Side-chain swaps in a minibinder for a RidA family protein

The target is a RidA family protein from Streptomyces laurentii.

Target sequence: MTAKISRINPERLHQTPGYHHITVVEAGRTAYLAGQCPLDQEGGLVGPDSVDAQLDQIVANALTALAAVGARPEHVVRSVIYVRSDDRDVLGAAWARLTASALGPAFTSASTLLGVAQLGFSGQLAEVDLTVALPD

Starting binder sequence: SLEDEVKEAAIEVVKDPELKEELAELIEEFREENGITEVEDVVQLTFKDDNGDRIILVIAEDYFALIAPGFSLVN

Backbone model:
């Protein structure tokens, strides 16, 4: 049985660019994914100095982690997007690339987009943290 | 090799997404050969096209995702 997920935008809150203000999940199993980083299978940084290349690798890694637990992007109920930048245009471009990607449905749930000074791996420009309501 | 055939077909799909069914058939053969039969089975293939652009193919038991610069496909 697929977990029931309701996405709600109350009329008295501002319109959103694809995410929902509220995501409600019925009781069931929850998976907390570690923040997905732009590293290849050997732990090497992909795309030095390229936010876009790093986001593409993050999308692949997130899809891999989701598949490993039998989930798909639409089962994501909370996302946090970290971008190493103080430039709002860079943040907006990251959002646009993620929402247009194969991981795009993950960003229809409750979501937060942040610019940060640093991330944990050398040269890392982005990270995506996902919480998943597992189907069944 | 079948993996090489899958990579070549994926490169062609990035150029022409209408070719996705040929890629899907090769991926099904790849799944069988590599034991991708359970929900938890997943493989990520990373390679470059003729222009040096990075292509990433995620293969799960019942879908695949193809990711390239300016291109994304789920099937």
């Amino acid at each position: 049985m697929t977990a029931k997920i309701s996405r709600i935008n109350p009329e008295r809150l501002h319109q959103t660019p694809g995410y929902h203000h509220i995501t409600v999940v019925e009781a069931g199993r929850t998976a907390y994914l570690a923040g997905q980083c732009p590293l290849d299978q050997e732990g090497g940084l992909v795309g030095p100095d390229s936010v876009d290349a790093q986001l593409d690798q993050i999308v692949a890694n997130a899809l891999t982690a989701l598949a490993a637990v039998g989930a798909r992007p639409e089962h994501v109920v909370r996302s946090v997007i970290y971008v190493r930048s103080d430039d709002r245009d860079v943040l907006g471009a990251a959002w646009a690339r993620l929402t247009a990607s194969a991981l795009g449905p993950a960003f229809t749930s409750a979501s937060t987009l942040l610019g940060v000074a640093q991330l944990g791996f050398s040269g890392q420009l982005a990270e995506v943290d996902l919480t998943v309501a597992l189907p069944d | 090799s079948l993996e090489d055939e899958v990579k070549e077909a994926a490169i062609e799909v990035v150029k022409d997404p209408e070719l996705k069914e040929e890629l899907a058939e090769l991926i099904e053969e790849f799944r069988e050969e590599n034991g991708i039969t359970e929900v938890e089975d997943v493989v990520q293939l990373t390679f470059k096209d003729d222009n040096g652009d990075r292509i990433i193919l995620v293969i799960a038991e019942d879908y695949f995702a193809l990711i390239a610069p300016g291109f994304s496909l789920v099937n």

All structures and effects on binding described here are computed predictions, not measurements.

Problem: What does Ile56Pro/Tyr63Leu do to the starting binder, the first incumbent?

Solution: It is predicted to weaken binding greatly. In the incumbent, Ile56 in the second strand rests on target Gln57 and Ala60, and Tyr63 in the third lies against target Ala67 and Arg72. The variant cannot be placed reliably on the target. Proline lacks the backbone NH used in strand pairing and leucine lacks tyrosine's flat ring, so either swap could be responsible.

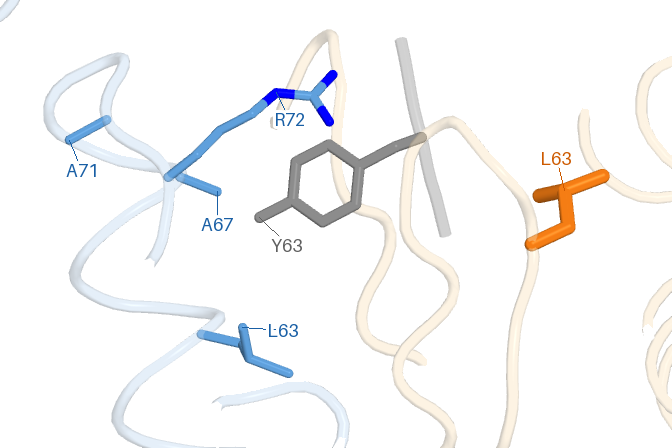
Tyr63Leu near target Leu63, Ala67 and Arg72, overlaid on the incumbent's pose, with the old side chain gray, the new one orange and target residues blue. These views use one predicted model apiece and draw its polar contacts as dashes; only those that persist from model to model count as bonds in the text.

Problem: How does the binder respond to Val58Lys/Asp62Gln?

Solution: This pair is predicted to be very harmful, and the incumbent stays. The binder's Val58, in the second strand, touches target Ala60, while its loop residue Asp62 forms a salt bridge with target Arg72. The variant has no dependable bound position. Lysine brings charge to a nonpolar contact, and neutral glutamine cannot keep the salt bridge; both are plausible costs.

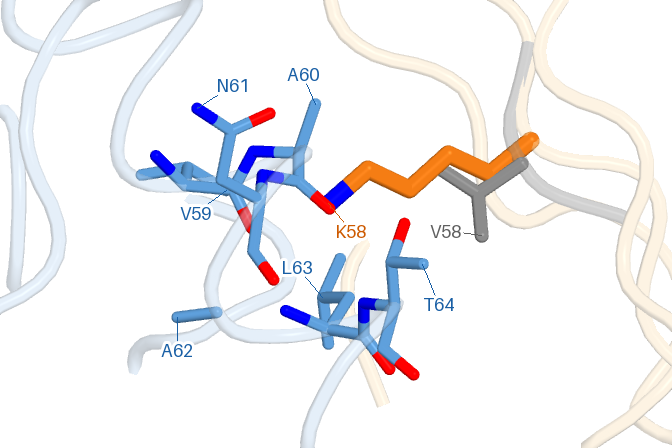
Val58Lys near target Ala60, Leu63 and Thr64, overlaid on the incumbent's pose.

Problem: What follows from Glu40Phe/Ala60Leu?

Solution: Binding is predicted to weaken, so neither swap is kept. Phe40, in a binder loop, meets target Ala68 as the glutamate did. Leu60, in the second strand, leans on target Ala67, which the alanine only grazed. Binder Ile56 also gains target Asp56, but binder Tyr63 loses target Ala67. The leucine may be displacing the tyrosine from that spot.

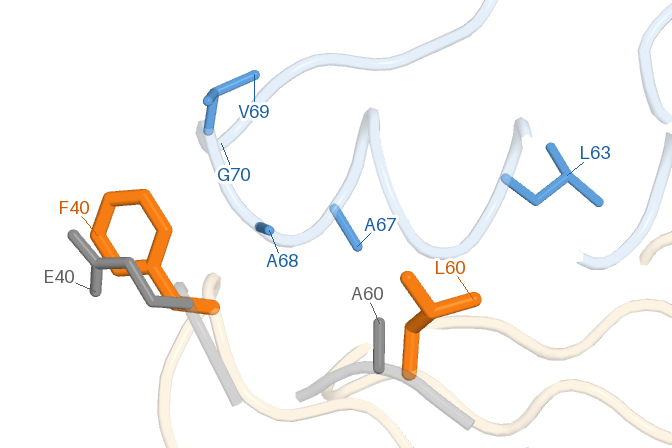
Glu40Phe/Ala60Leu with target Ala67, Ala68 and Gly70.

Problem: How does Arg54Tyr/Ile67Leu compare with the incumbent?

Solution: It is predicted to weaken binding severely and is dropped. The binder's Arg54, in the second strand, lies on target Val46 and hydrogen-bonds to target Gln57. Its Ile67, in the third, covers target Asp56, Val59 and Ala60. The variant's placement is uncertain. Tyrosine may not reproduce arginine's hydrogen bond, and leucine branches differently from isoleucine and suits strands less well.

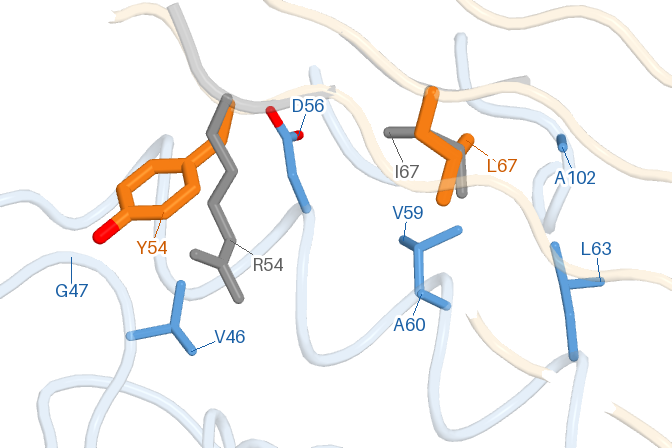
Arg54Tyr/Ile67Leu with target Val46, Asp56, Val59 and Ala60.

Problem: What is the effect of Ile56Arg/Gly70Tyr?

Solution: The swaps are predicted to do great harm and are discarded. Binder Ile56 sits against target Gln57 and Ala60, whereas binder Gly70, in a loop, only brushes target Arg97. No trustworthy complex emerges. As with proline, losing the isoleucine's snug nonpolar fit may matter, although the loop might equally need glycine's flexibility.

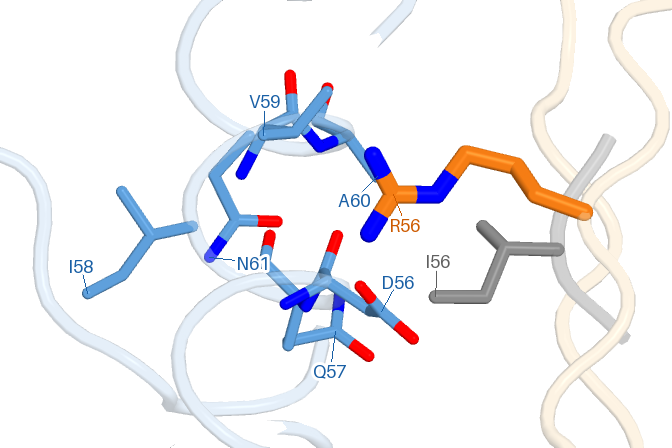
Ile56Arg near target Asp56, Gln57 and Ala60, overlaid on the incumbent's pose.

Problem: What happens with Val39Pro/Ser72Tyr?

Solution: This variant is predicted to strengthen binding and becomes the incumbent. Pro39, in a binder loop, keeps the valine's contact with target Gly70. In the fourth strand, Ser72 touched target Ser101 and hydrogen-bonded to the backbone of target Ala102; Tyr72 gives up that bond and lies against both residues. Binder Val58 also gains target Thr64. A broader ring surface and a stiffer loop may each contribute.

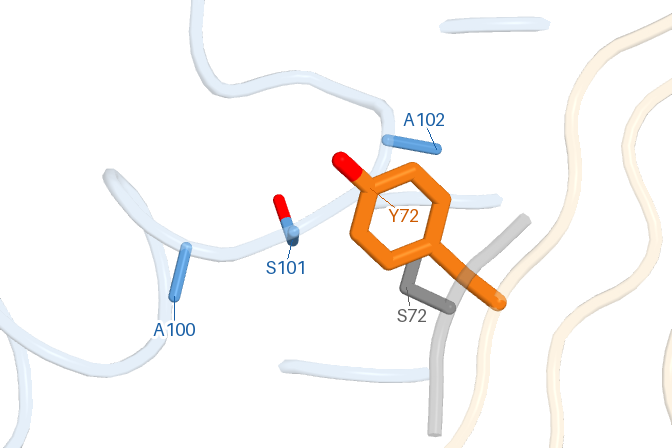
Ser72Tyr with target Ala100, Ser101 and Ala102.

Problem: What does Pro39Tyr/Tyr72Thr do at those same positions?

Solution: It is predicted to be harmful, so Pro39 and Tyr72 remain. Binder Tyr39 spreads beyond target Gly70 to Ala68 and Val69. Binder Thr72 keeps target Ser101 and trades packing on Ala102 for a serine-like hydrogen bond to its backbone. Binder Val58 loses target Thr64. The added contacts apparently do not repay the loss of the proline, the ring at position 72, or both.

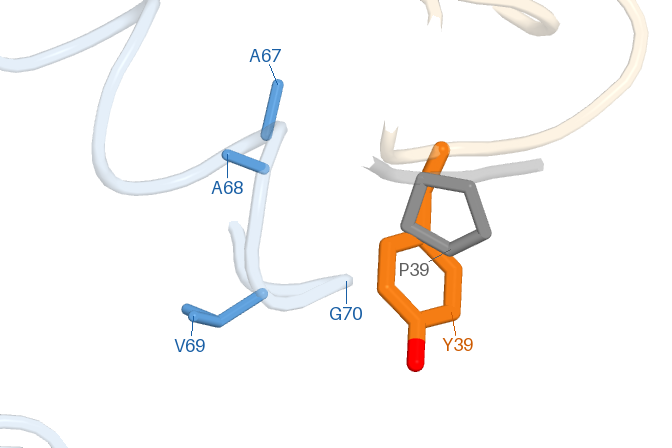
Pro39Tyr with target Ala68, Val69 and Gly70.

Problem: How does the incumbent take Tyr63Trp/Ala68Ile, both in its third strand?

Solution: The pair is predicted to weaken binding and is left behind. Binder Trp63 keeps target Ala67 and Arg72 and adds target Leu63. Binder Ile68 makes no lasting contact, where alanine skimmed target Asp56, and binder Val58 again loses target Thr64. The extra bulk may shift the sheet, but the contacts do not show which swap is at fault.

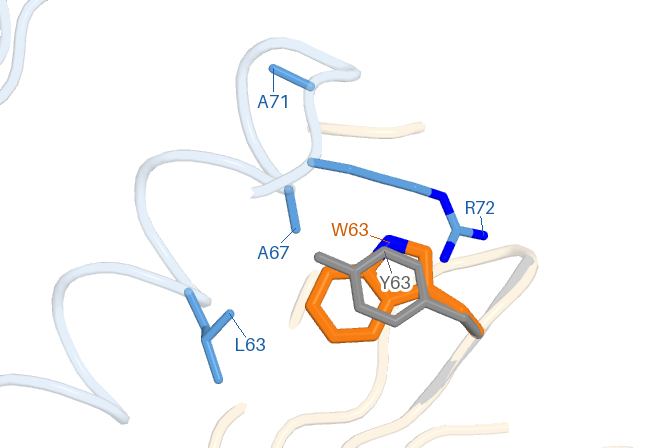
Tyr63Trp with target Leu63, Ala67 and Arg72.

Problem: What comes of Glu40Trp/Ile67Ser?

Solution: Binding is predicted to weaken sharply, and the incumbent holds. Its Glu40 now hardly reaches target Ala68, while its Ile67 rests on target Val59 and Ala60. The variant finds no convincing position. Small, polar serine would leave that nonpolar patch uncovered, though the tryptophan could also be costly.

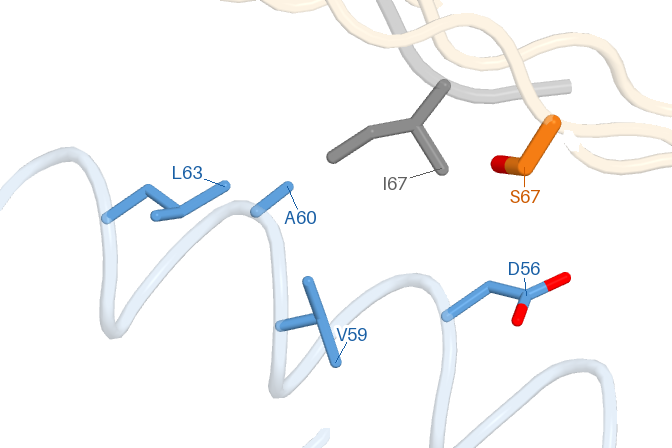
Ile67Ser with target Asp56, Val59 and Ala60.

Problem: And what of Glu40Trp/Tyr63Ala?

Solution: This variant is predicted to be very harmful and is rejected. Binder Trp40 merely grazes target Ala68, like the glutamate. Binder Ala63 loses target Ala67 and scarcely reaches Arg72. The binder's Gln44 gains target Ala60 and its Tyr72 gains target Ala100, but its Pro39 leaves target Gly70. Removing the ring at position 63 is a likely cost, although the tryptophan is never tested alone.

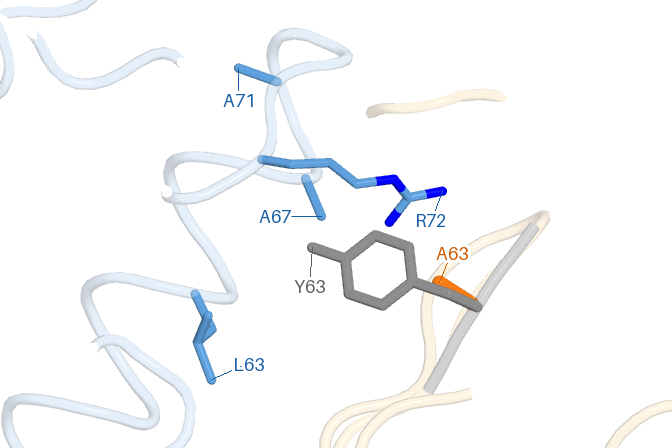
Tyr63Ala with target Leu63, Ala67 and Arg72.

Problem: What does Glu3Ile/Thr46Ala change?

Solution: It is predicted to be helpful, and the variant takes over as incumbent. Binder position 3 lies in the first helix and position 46 in the first strand, and neither touches the target consistently before or after. Binder Tyr72 gains target Ala100, but so it did in the previous variant. The contacts therefore leave the improvement largely unexplained; it may act through the binder's own fold.

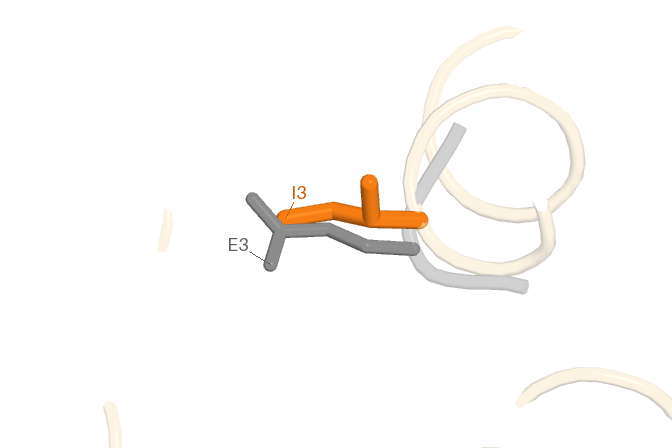
Glu3Ile, with no target residue close enough to be drawn.

Problem: How does Ile67Phe/Tyr72Arg fare?

Solution: It is predicted to weaken binding drastically, so the incumbent stands. Binder Ile67 covers target Asp56, Val59 and Ala60, and binder Tyr72 spans target Ala100, Ser101 and Ala102. The variant's docking is unreliable. Phenylalanine may not fit the isoleucine's space, and flexible, charged arginine may be a poor substitute for a ring lying on small residues.

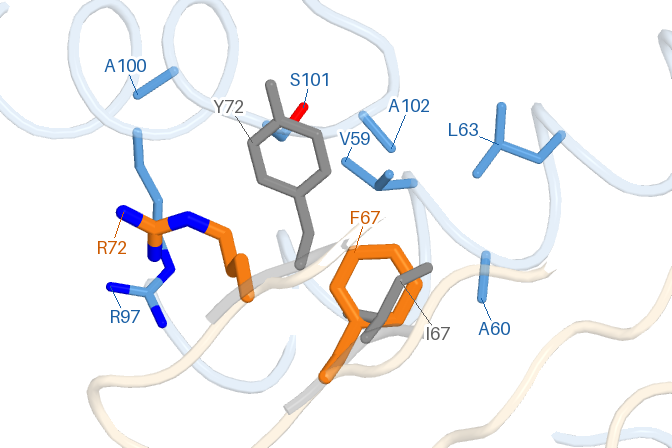
Ile67Phe/Tyr72Arg with target Val59, Ala60, Ala100, Ser101 and Ala102.

Problem: What results from Gln44Thr/Val58Phe?

Solution: Serious harm to binding is predicted, and both swaps are set aside. The binder's Gln44, in the first strand, hydrogen-bonds to target Gln57, Asn61 and Thr64. Its Val58 now nestles against target Ala60, Leu63 and Thr64. No clear binding position is found for the variant. Threonine is probably too short for those hydrogen bonds, and phenylalanine may be too large to sit so near the helix.

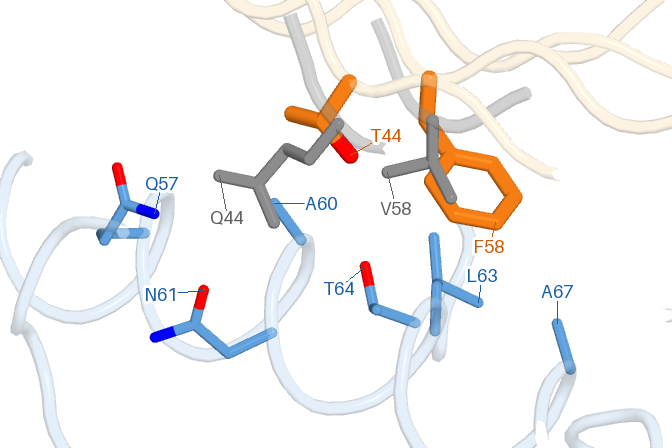
Gln44Thr/Val58Phe with target Gln57, Ala60, Asn61, Leu63 and Thr64.

Problem: What do the swaps Tyr63Phe/Ile67Arg bring?

Solution: They are predicted to weaken binding greatly and are not adopted. Binder Tyr63 lies on target Ala67 and Arg72, and binder Ile67 on target Asp56, Val59 and Ala60; where the variant sits is doubtful. Phenylalanine removes only a hydroxyl, whereas arginine puts charge over a largely nonpolar patch. Arginine seems the likelier cause, but the pair cannot establish that.

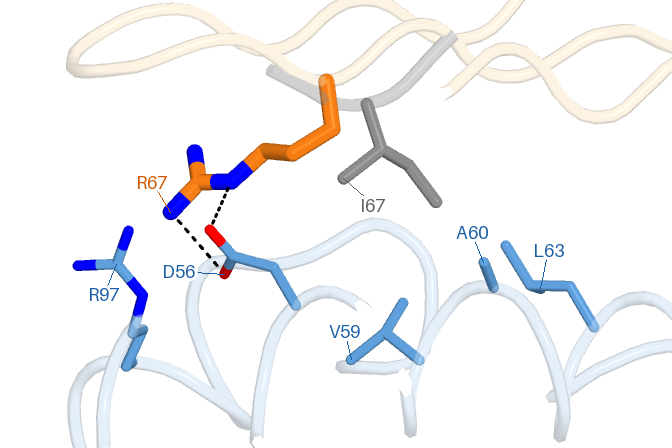
Ile67Arg with target Asp56, Val59 and Ala60.

Problem: How do the neighboring swaps Ile67Lys/Ala68Tyr play out?

Solution: They are predicted to be severely harmful, leaving the incumbent unchanged. Its Ile67 rests on target Asp56, Val59 and Ala60, and its Ala68 just brushes target Asp56. Lysine might in principle pair with that aspartate, yet no credible complex forms. Every replacement of Ile67 has accompanied a large predicted loss, suggesting that its shape matters, though each came with another swap.

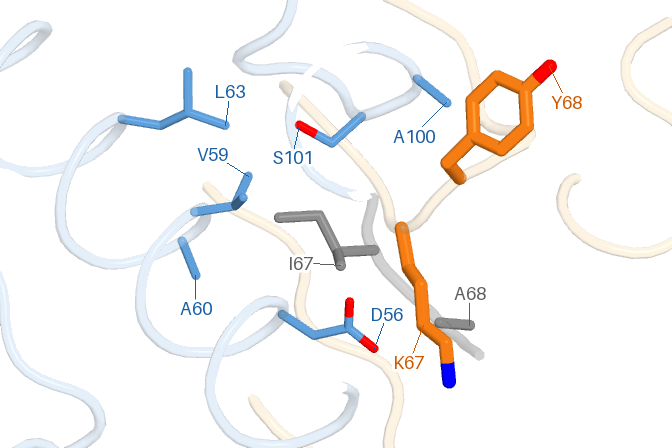
Ile67Lys/Ala68Tyr with target Asp56, Val59 and Ala60.

Problem: What is the outcome of Val58Arg/Pro69Val?

Solution: This pair is predicted to weaken binding substantially and is not kept. Binder Val58 fits against target Ala60, Leu63 and Thr64, while loop residue Pro69 lightly touches target Asp56 and Arg97. The variant cannot be positioned with confidence. Arginine, like lysine and phenylalanine, may be too big for the valine's place, and removing proline may loosen the loop.

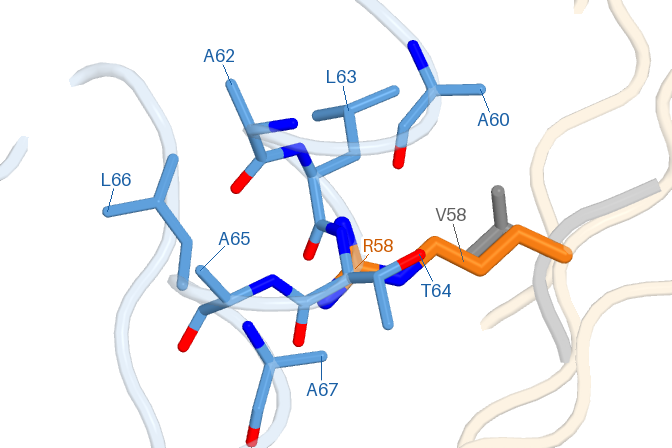
Val58Arg near target Ala60, Leu63 and Thr64, overlaid on the incumbent's pose.

The best design is the last incumbent, carrying Glu3Ile/Val39Pro/Thr46Ala/Ser72Tyr. It is predicted to bind far more strongly than the starting binder, and its interface is modelled with confidence.

Final binder sequence: SLIDEVKEAAIEVVKDPELKEELAELIEEFREENGITEPEDVVQLAFKDDNGDRIILVIAEDYFALIAPGFYLVN

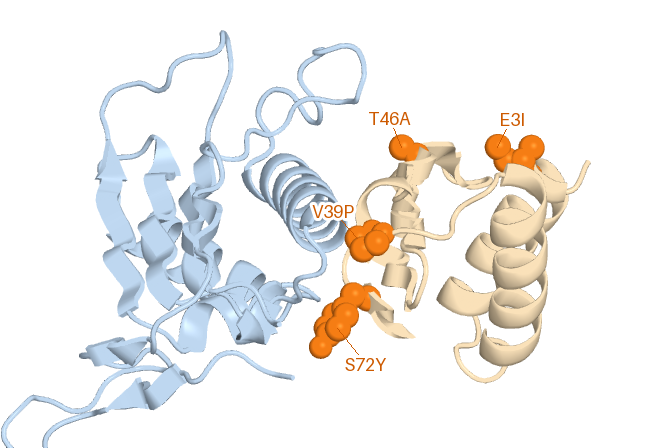
The final complex, with the target pale blue, the binder pale orange and the side chains that differ from the start shown as orange spheres.

The predictions favor a binder sheet laid along the target helix from Asp56 to Ala68, with compact, branched nonpolar side chains at its center. These are binder Ile56, Val58 and Ile67 around target Ala60, and binder Val42 against target Thr64, Ala67 and Ala68. Around them, the predictions favor polar groups with matching reach and charge: binder Gln44 for target Gln57, Asn61 and Thr64, binder Arg54 for target Gln57, and binder Asp62 for target Arg72.

Toward the edges, the favored design lays binder Tyr63 on target Ala67 and Arg72, and binder Tyr72 across target Ala100 to Ala102, with binder Val74 also on Ala102 and binder Pro39 on target Gly70. Because all swaps came in pairs, these individual preferences are inferences. The predictions argue against charge or extra bulk at binder positions 56, 58 and 67, against shortening Gln44 or replacing Tyr63, and against adding large rings at positions 39 and 40 simply to touch more of the target.